# Swapping residues in a minibinder against a DUF2267 protein

The target is a DUF2267 domain-containing protein from Streptomyces.

Target sequence: MTATTTPGRPHAYDAAPREHSADFREFVSRVQADGLYRSAEYAGEVVRTVLEGLGAQVTGDERVELAGLLPREAAEAFVSRAPGLRPLSGFGFVQDLAARRGTGPGPARWDAGSVLRQVARVAGPDLTGRILAGLPEGYALLFGVAQLVRRNRVPVG

Starting binder sequence: MRVTVNSEQFGRRERYVAEVDDDDPDDIEALVEMLALALMQFPDVTEEELEEIIEVIKRNKDDVVIDVDPDGSIWIVNADGRIISPIPRR

Modelled complex:
């Protein structure tokens, strides 16, 4: 994944990092501003780490739809991990993020909010709602959804 | 009952609203997780304080608003605006 993403093609830039897309730079800029991060480079690291975690949780058609709406580099991070192997609650998601980032859970909770609020903006309310319907209820808070996503409480056998 | 959680930290405001049946243990478990996530950004908030908040909500049996100040102080307010339980930072 971190090597060239275009296997089998000749190109002159194999040894150098690719220039970031304008859409990705804008996404990172919004995360940087909202999360009060000291640099775009740091905010970019936060974006990639959070989206790698989200990509491990979101499955089905909603995964494909979100990948198509995210900026290229964000989508690459989002699809970089196999989905659904280890389902996590919203709380578990933040704890896992803290471990991967090497931080305490407070900063990880802040990081998740900073990125996922921008994911919700990019995805729009319909797709965000469908993503949240497939996840434990705590994720609604991480995406910055002000209303409770209601669930049918009838047991499913 | 409706539980509203408002918090602000470093100029970023968060608001969450939950409909909770306090007789349904699944609703209580979900509320516990939501509060834990909301309060996670405030390092001085303890697990004991979280448990106290849950018990106040269950005893109140009516709509509540939980306001978390930037310093981590917690104010539990009923629908009439009366403070039910202050949990101030020292």
């Amino acid at each position: 994944m971190t090597a060239t993403t275009t296997p089998g093609r000749p190109h002159a830039y194999d040894a150098a990092p690719r220039e970031h897309s304008a859409d990705f730079r804008e996404f990172v800029s919004r995360v940087q501003a909202d999360g009060l991060y000291r640099s775009a480079e740091y905010a970019g690291e936060v974006v990639r780490t959070v989206l790698e975690g989200l990509g491990a949780q979101v499955t089905g058609d909603e995964r494909v739809e979100l990948a198509g709406l995210l900026p290229r580099e964000a989508a690459e991070a989002f699809v970089s991990r196999a989905p659904g192997l280890r389902p996590l609650s919203g709380f578990g998601f933040v704890q896992d993020l803290a471990a991967r980032r090497g931080t305490g859970p407070g900063p990880a909770r802040w990081d998740a909010g900073s990125v996922l609020r921008q994911v919700a903006r990019v995805a729009g309310p319909d797709l965000t709602g469908r993503i949240l319907a497939g996840l434990p209820e705590g994720y609604a808070l991480l995406f910055g959804v002000a209303q409770l996503v209601r669930r049918n409480r009838v047991p499913v056998g | 009952m409706r539980v509203t959680v408002n918090s602000e930290q470093f100029g970023r405001r968060e608001r969450y609203v939950a409909e909770v049946d306090d007789d349904d243990p699944d609703d209580i478990e979900a509320l516990v997780e939501m509060l834990a996530l909301a309060l996670m950004q405030f390092p001085d908030v303890t697990e004991e304080e979280l448990e106290e908040i849950i018990e106040v909500i269950k005893r109140n049996k009516d709509d509540v608003v939980i306001d978390v100040d930037p310093d981590g102080s917690i104010w539990i307010v009923n629908a009439d605006g009366r403070i039910i339980s202050p949990i101030p930072r020292r």

Every structure and outcome here comes from computation, not from measurement.

## Variant 1

Q: Does F10R/D26L give the binder better affinity than the starting design, our first incumbent?

A: Yes, better predicted affinity. In a binder loop, R10 lies against target L36 and W110 as F10 did; arginine's long stem can cover a hydrophobic surface too. Binder position 26, in helix 1, has no steady contact before or after. Binder R12 gains a hydrogen bond to the backbone of target D34, while binder M34 leaves target E137. Neither swap can be credited alone, and both carry forward.

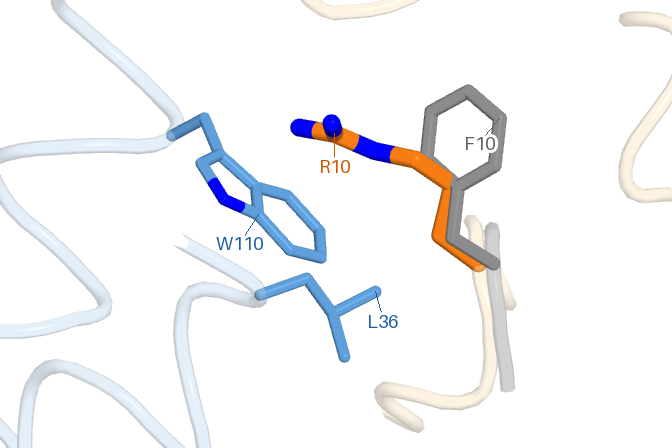
F10R beside target L36 and W110, with the old side chain gray, the new one orange and target residues blue. Dashes in these pictures mark polar contacts in a single prediction; only those that persist from model to model count as bonds in the text.

## Variant 2

Q: How should V17W rank against the incumbent?

A: Far below it in predicted binding. Binder V17, in strand 2, makes a backbone hydrogen bond with target A146. Valine suits a strand, and the much larger tryptophan may disrupt that pairing, though the variant cannot be placed reliably on the target.

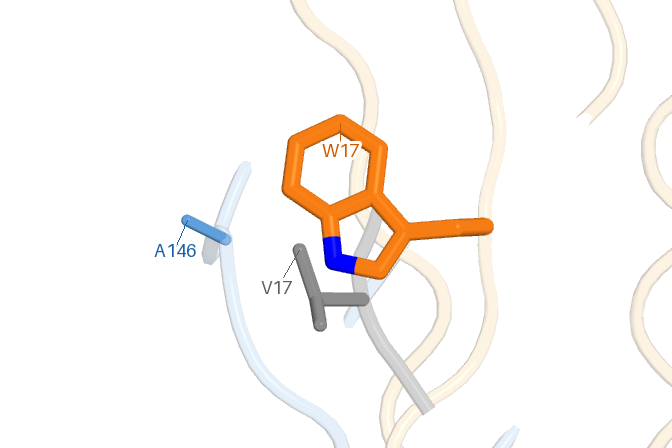
V17W laid onto the earlier design's pose, near target A146.

## Variant 3

Q: What verdict would you give R12N/E19M?

A: Unfavorable; predicted binding drops sharply, and no convincing complex emerges. In the incumbent's strand 2, R12 forms a salt bridge with target D34 and hydrogen-bonds to target S114 and the backbones of D34 and W110. Asparagine probably cannot span this network. Binder E19, on the same strand, also loses its negative charge beside target R150.

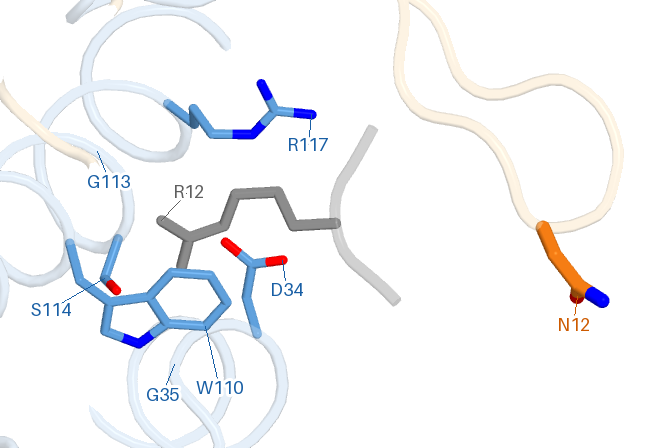
R12N laid onto the earlier pose, among target D34, W110, S114 and R117.

## Variant 4

Q: True or false: A38T would favor binding relative to the incumbent.

A: True, as modelled. Binder A38, in helix 1, only grazes target R109 and L141, and T38 just brushes L141. These contacts do not explain the gain. The swap carries forward.

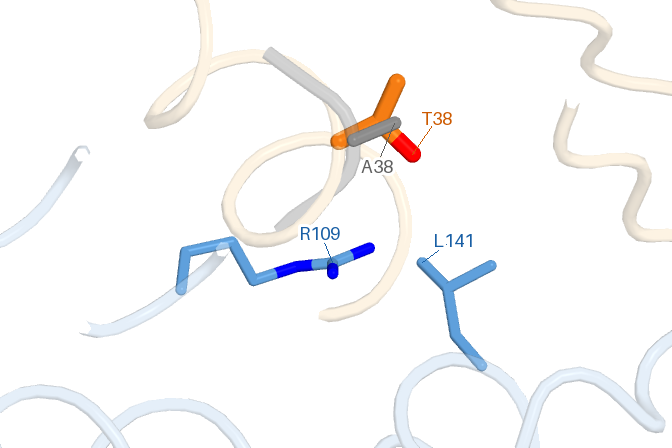
A38T near target R109 and L141.

## Variant 5

Q: My colleague thinks V17W binds more poorly than the updated incumbent. Do you agree?

A: Yes, it is predicted to bind far more poorly. Binder V17 now rests against target L148. An indole ring may not fit where this compact side chain sits, and the variant's placement is again uncertain.

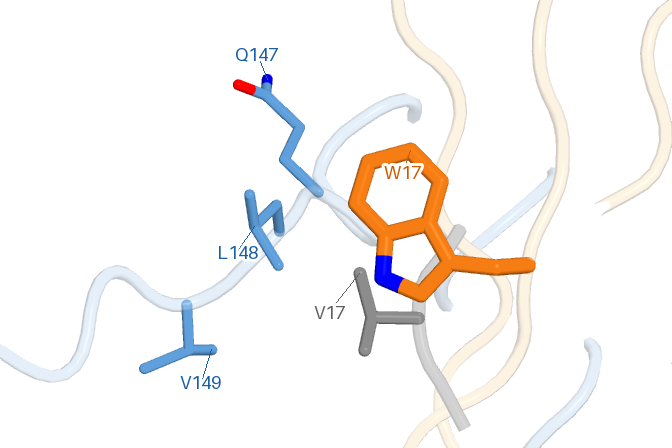
V17W overlaid on the earlier pose, beside target Q147, L148 and V149.

## Variant 6

Q: What does V17W/Q41L do to target engagement?

A: Much weaker engagement is predicted, with no dependable binding geometry. Binder Q41, in helix 1, touches target R109 in the incumbent. V17W alone already causes a large loss, so this pair says little about Q41L.

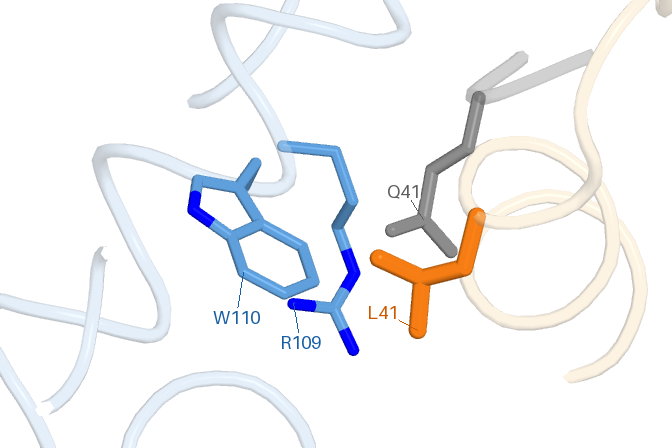
Q41L beside target R109 and W110.

## Variant 7

Q: Does V17Y/L39F give better affinity than the incumbent has?

A: No, far poorer predicted affinity, and the complex is unresolved. Binder L39, in helix 1, has no lasting target contact. Another large ring replacing binder V17 beside target L148 is the likelier cause, although L39F could disturb the binder's own packing.

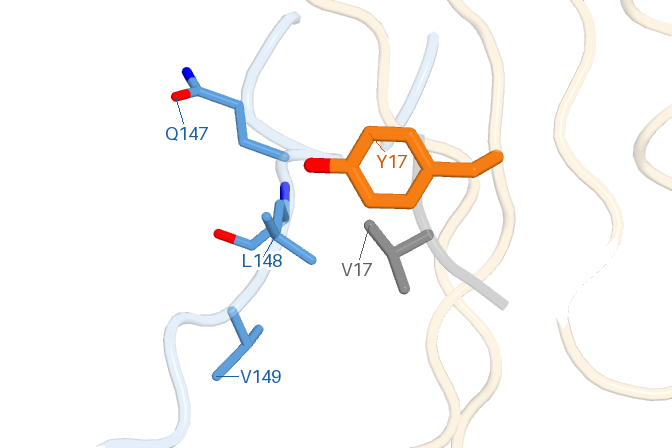
V17Y laid onto the earlier pose, beside target Q147, L148 and V149.

## Variant 8

Q: Where should E14W/E33D rank against the incumbent?

A: Far below it in modelled binding, with no trustworthy placement. Binder E14, in strand 2, forms a salt bridge with target R109 that tryptophan cannot make. Binder E33, in helix 1, hydrogen-bonds to target S89 and the backbone of G90 and F91. Aspartate keeps the charge but, being a carbon shorter, may not reach. Either swap could be responsible.

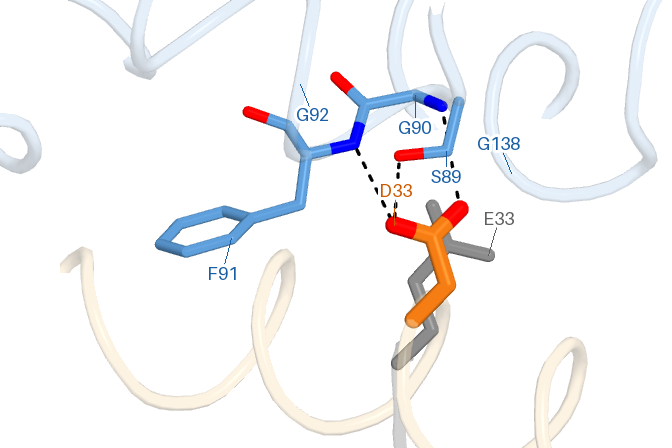
E33D near target S89, G90 and F91.

## Variant 9

Q: What is your verdict on R12Q/E14V?

A: Unfavorable; computed binding falls steeply, and the docking becomes uncertain. The swaps neutralize binder R12 and E14, which pair with target D34 and R109 respectively. Strand 2 appears to rely on these complementary charges, though their contributions are not separated here.

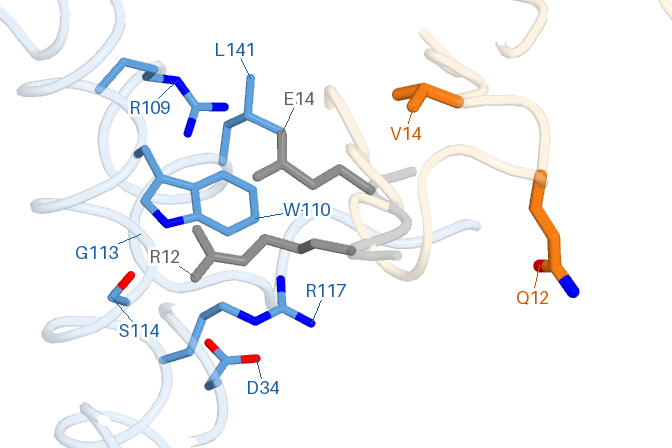
R12Q/E14V overlaid on the earlier pose, with target D34, R109, W110, S114 and L141.

## Variant 10

Q: True or false: V17Y/A30L would favor binding.

A: False; it is predicted to disfavor binding strongly, and yields no reliable complex. Binder A30, in helix 1, scarcely reaches target E137. Earlier results point to the tyrosine at binder position 17, which could mask any effect of A30L.

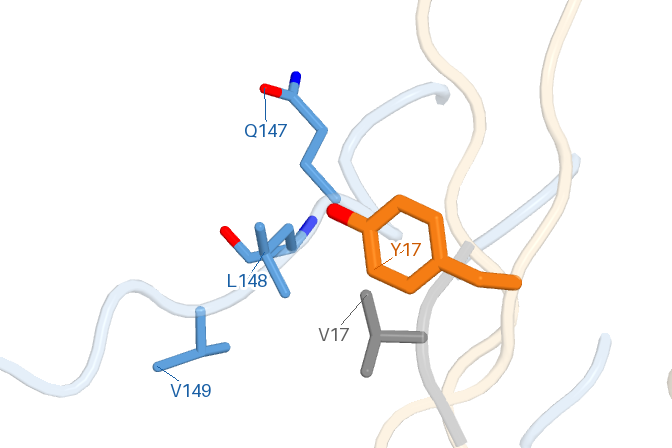
V17Y set onto the earlier pose, next to target Q147, L148 and V149.

## Variant 11

Q: Is it true, as my colleague thinks, that Q41L/V45I binds more poorly than the incumbent?

A: No, it is predicted to bind more strongly. Binder L41 keeps the contact with target R109 and adds W110, plausibly because leucine suits an arginine stem and an indole ring. Binder loop position 45 has no steady contact either way. Binder Q9 also picks up target W110, and binder E19 meets target R150.

Q41L is the likelier contributor, but it is not isolated. Both swaps carry forward, and their success suggests that V17W caused the loss in variant 6.

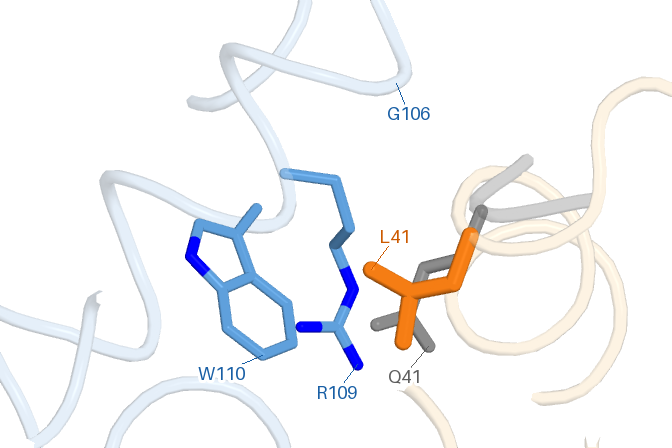
Q41L with target G106, R109 and W110.

## Variant 12

Q: What consequence would you predict for A30L/E49D?

A: Stronger engagement is expected. Binder L30 reaches target E137, V149, R150 and R151, apparently filling space that alanine left open. Strand 2 also gains contacts along this target loop: binder Y16 meets target V149, while binder V17 bonds to the backbone of target Q147 and touches L148.

Binder position 49, in helix 2, makes no steady contact, so A30L probably matters more, though it is not tested alone. Both swaps carry forward.

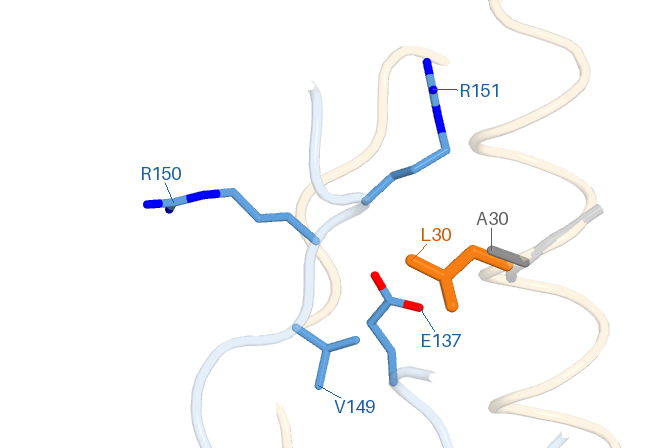
A30L among target E137, V149, R150 and R151.

## Variant 13

Q: Does N78D improve on the incumbent's affinity?

A: No, predicted affinity is about equal. This binder loop position has no lasting target contact as either residue. Elsewhere, binder R10 gains target L36 and binder Y16 loses target V149. The swap is not kept.

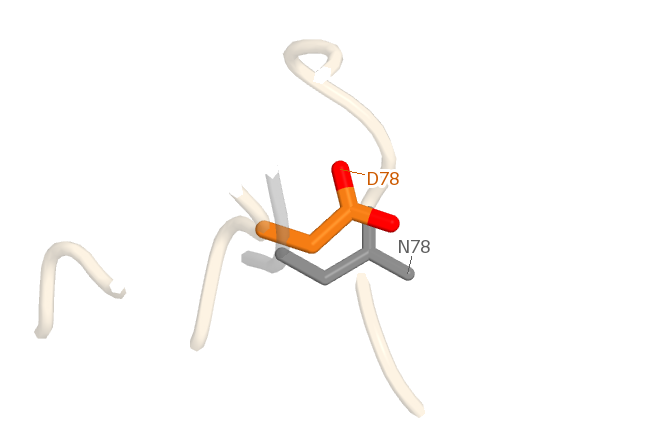
N78D, with no target residue close enough to draw.

## Variant 14

Q: How should V17W rank against the present incumbent?

A: Far below it in predicted binding. Binder V17 pairs backbone to backbone with target Q147 and V149, whereas W17 lies against target R151 in a shifted pose. Binder V5 and S7 now pair with target V149, binder Q9 and R10 leave target W110, and binder R12 loses its bond to the target D34 backbone. The bulky ring seems incompatible with the original strand pairing.

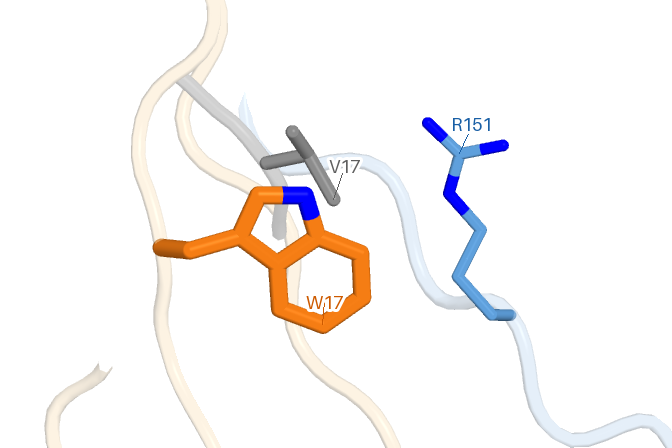
V17W near target R151, with the old binder laid onto the new pose.

## Variant 15

Q: What verdict does E14Y/E19D earn?

A: Unfavorable; predicted binding falls a long way. Binder D19 keeps the salt bridge with target R150 but loses the backbone bond to V149. Binder Y14 trades the salt bridge with target R109 and contact with L141 for contact with G144. Binder V17 also loses its bond to target Q147. The lost charge pair and looser strand pairing may both contribute.

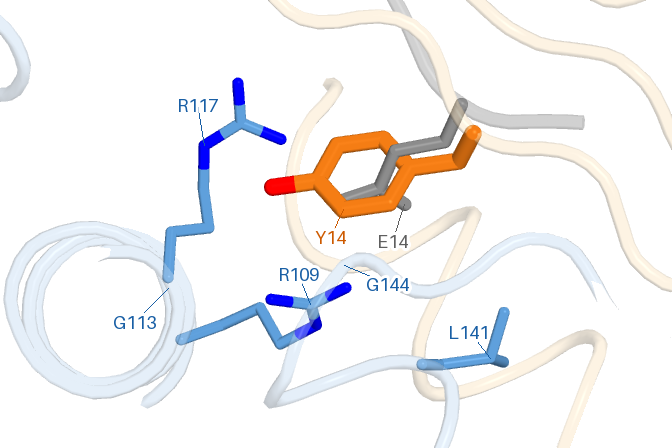
E14Y near target R109, L141 and G144.

## Variant 16

Q: True or false: L30D/L37T would favor binding.

A: False; modelled binding is weaker. Binder D30 forms a salt bridge with target R151, but gives up leucine's packing and sits near the like charge of target E137. In helix 1, binder T37 touches target R109 and L141 instead of G90, F91 and G138. A further salt bridge, from binder D24 to target R153, apparently cannot repay the lost hydrophobic contact.

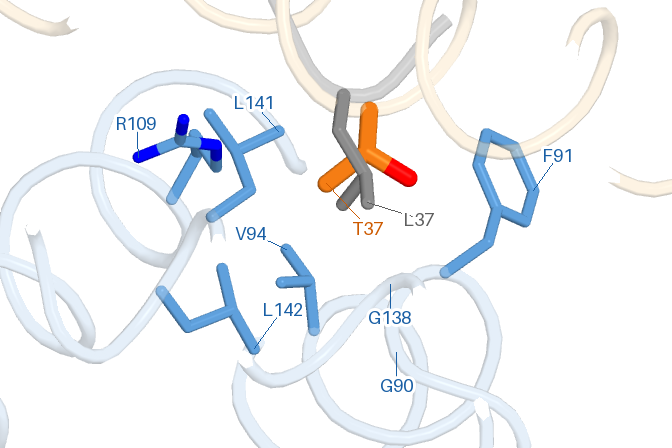
L37T among target G90, F91, R109, G138 and L141.

## Variant 17

Q: My colleague expects Y16H/V17W to bind more poorly than the incumbent. What do you think?

A: The prediction agrees, by a wide margin, and offers no credible binding geometry. Binder Y16, in strand 2, covers target L141, A146 and V149. The smaller, more polar histidine may suit that patch less, but V17W alone is enough for a large loss.

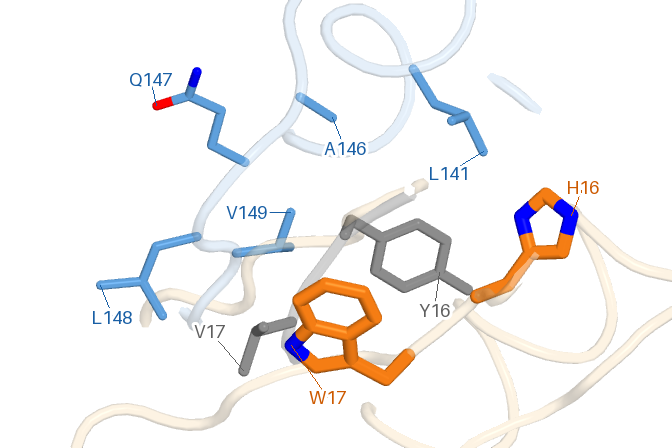
Y16H/V17W laid onto the earlier pose, beside target L141, A146, L148 and V149.

## The resulting design

The best design is variant 12, which carries F10R/D26L/A30L/A38T/Q41L/V45I/E49D. Its predicted binding is far better than the starting design's, and its interface is modelled with confidence.

Final sequence: MRVTVNSEQRGRRERYVAEVDDDDPLDIELLVEMLALTLMLFPDITEEDLEEIIEVIKRNKDDVVIDVDPDGSIWIVNADGRIISPIPRR

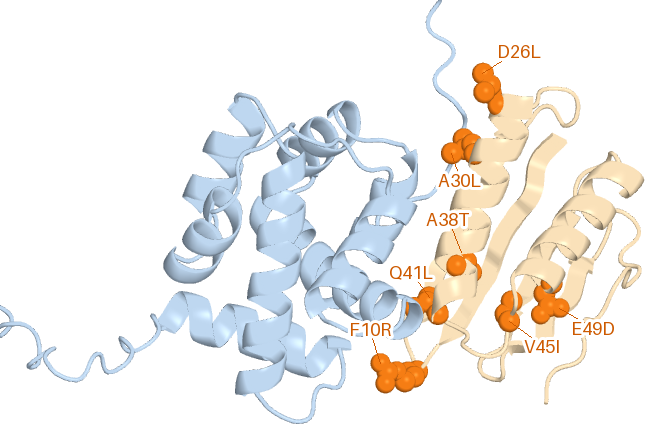
The final complex, with the target pale blue, the binder pale orange and side chains that differ from the start as orange spheres.

## What this target wants

The predictions favor a binder strand paired with the backbone of target Q147 and V149, with a compact valine at binder position 17 and Y16 covering the neighboring hydrophobic patch. Along that strand they favor long charged side chains: binder R12 for hydrogen bonds to target D34, W110 and S114, and binder E14 and E19 opposite target R109 and R150.

On helix 1, they favor leucines at binder positions 30, 37 and 41, facing target V149, F91 and W110 respectively, with binder E33 hydrogen-bonding to target S89 through F91. Most of these preferences are inferred from paired swaps.

The clearest thing to avoid is a large aromatic at binder position 17. The predictions also disfavor variants that remove the charge at binder position 12 or 14, or that replace binder L30 and L37 together with short polar residues, even when new salt bridges appear.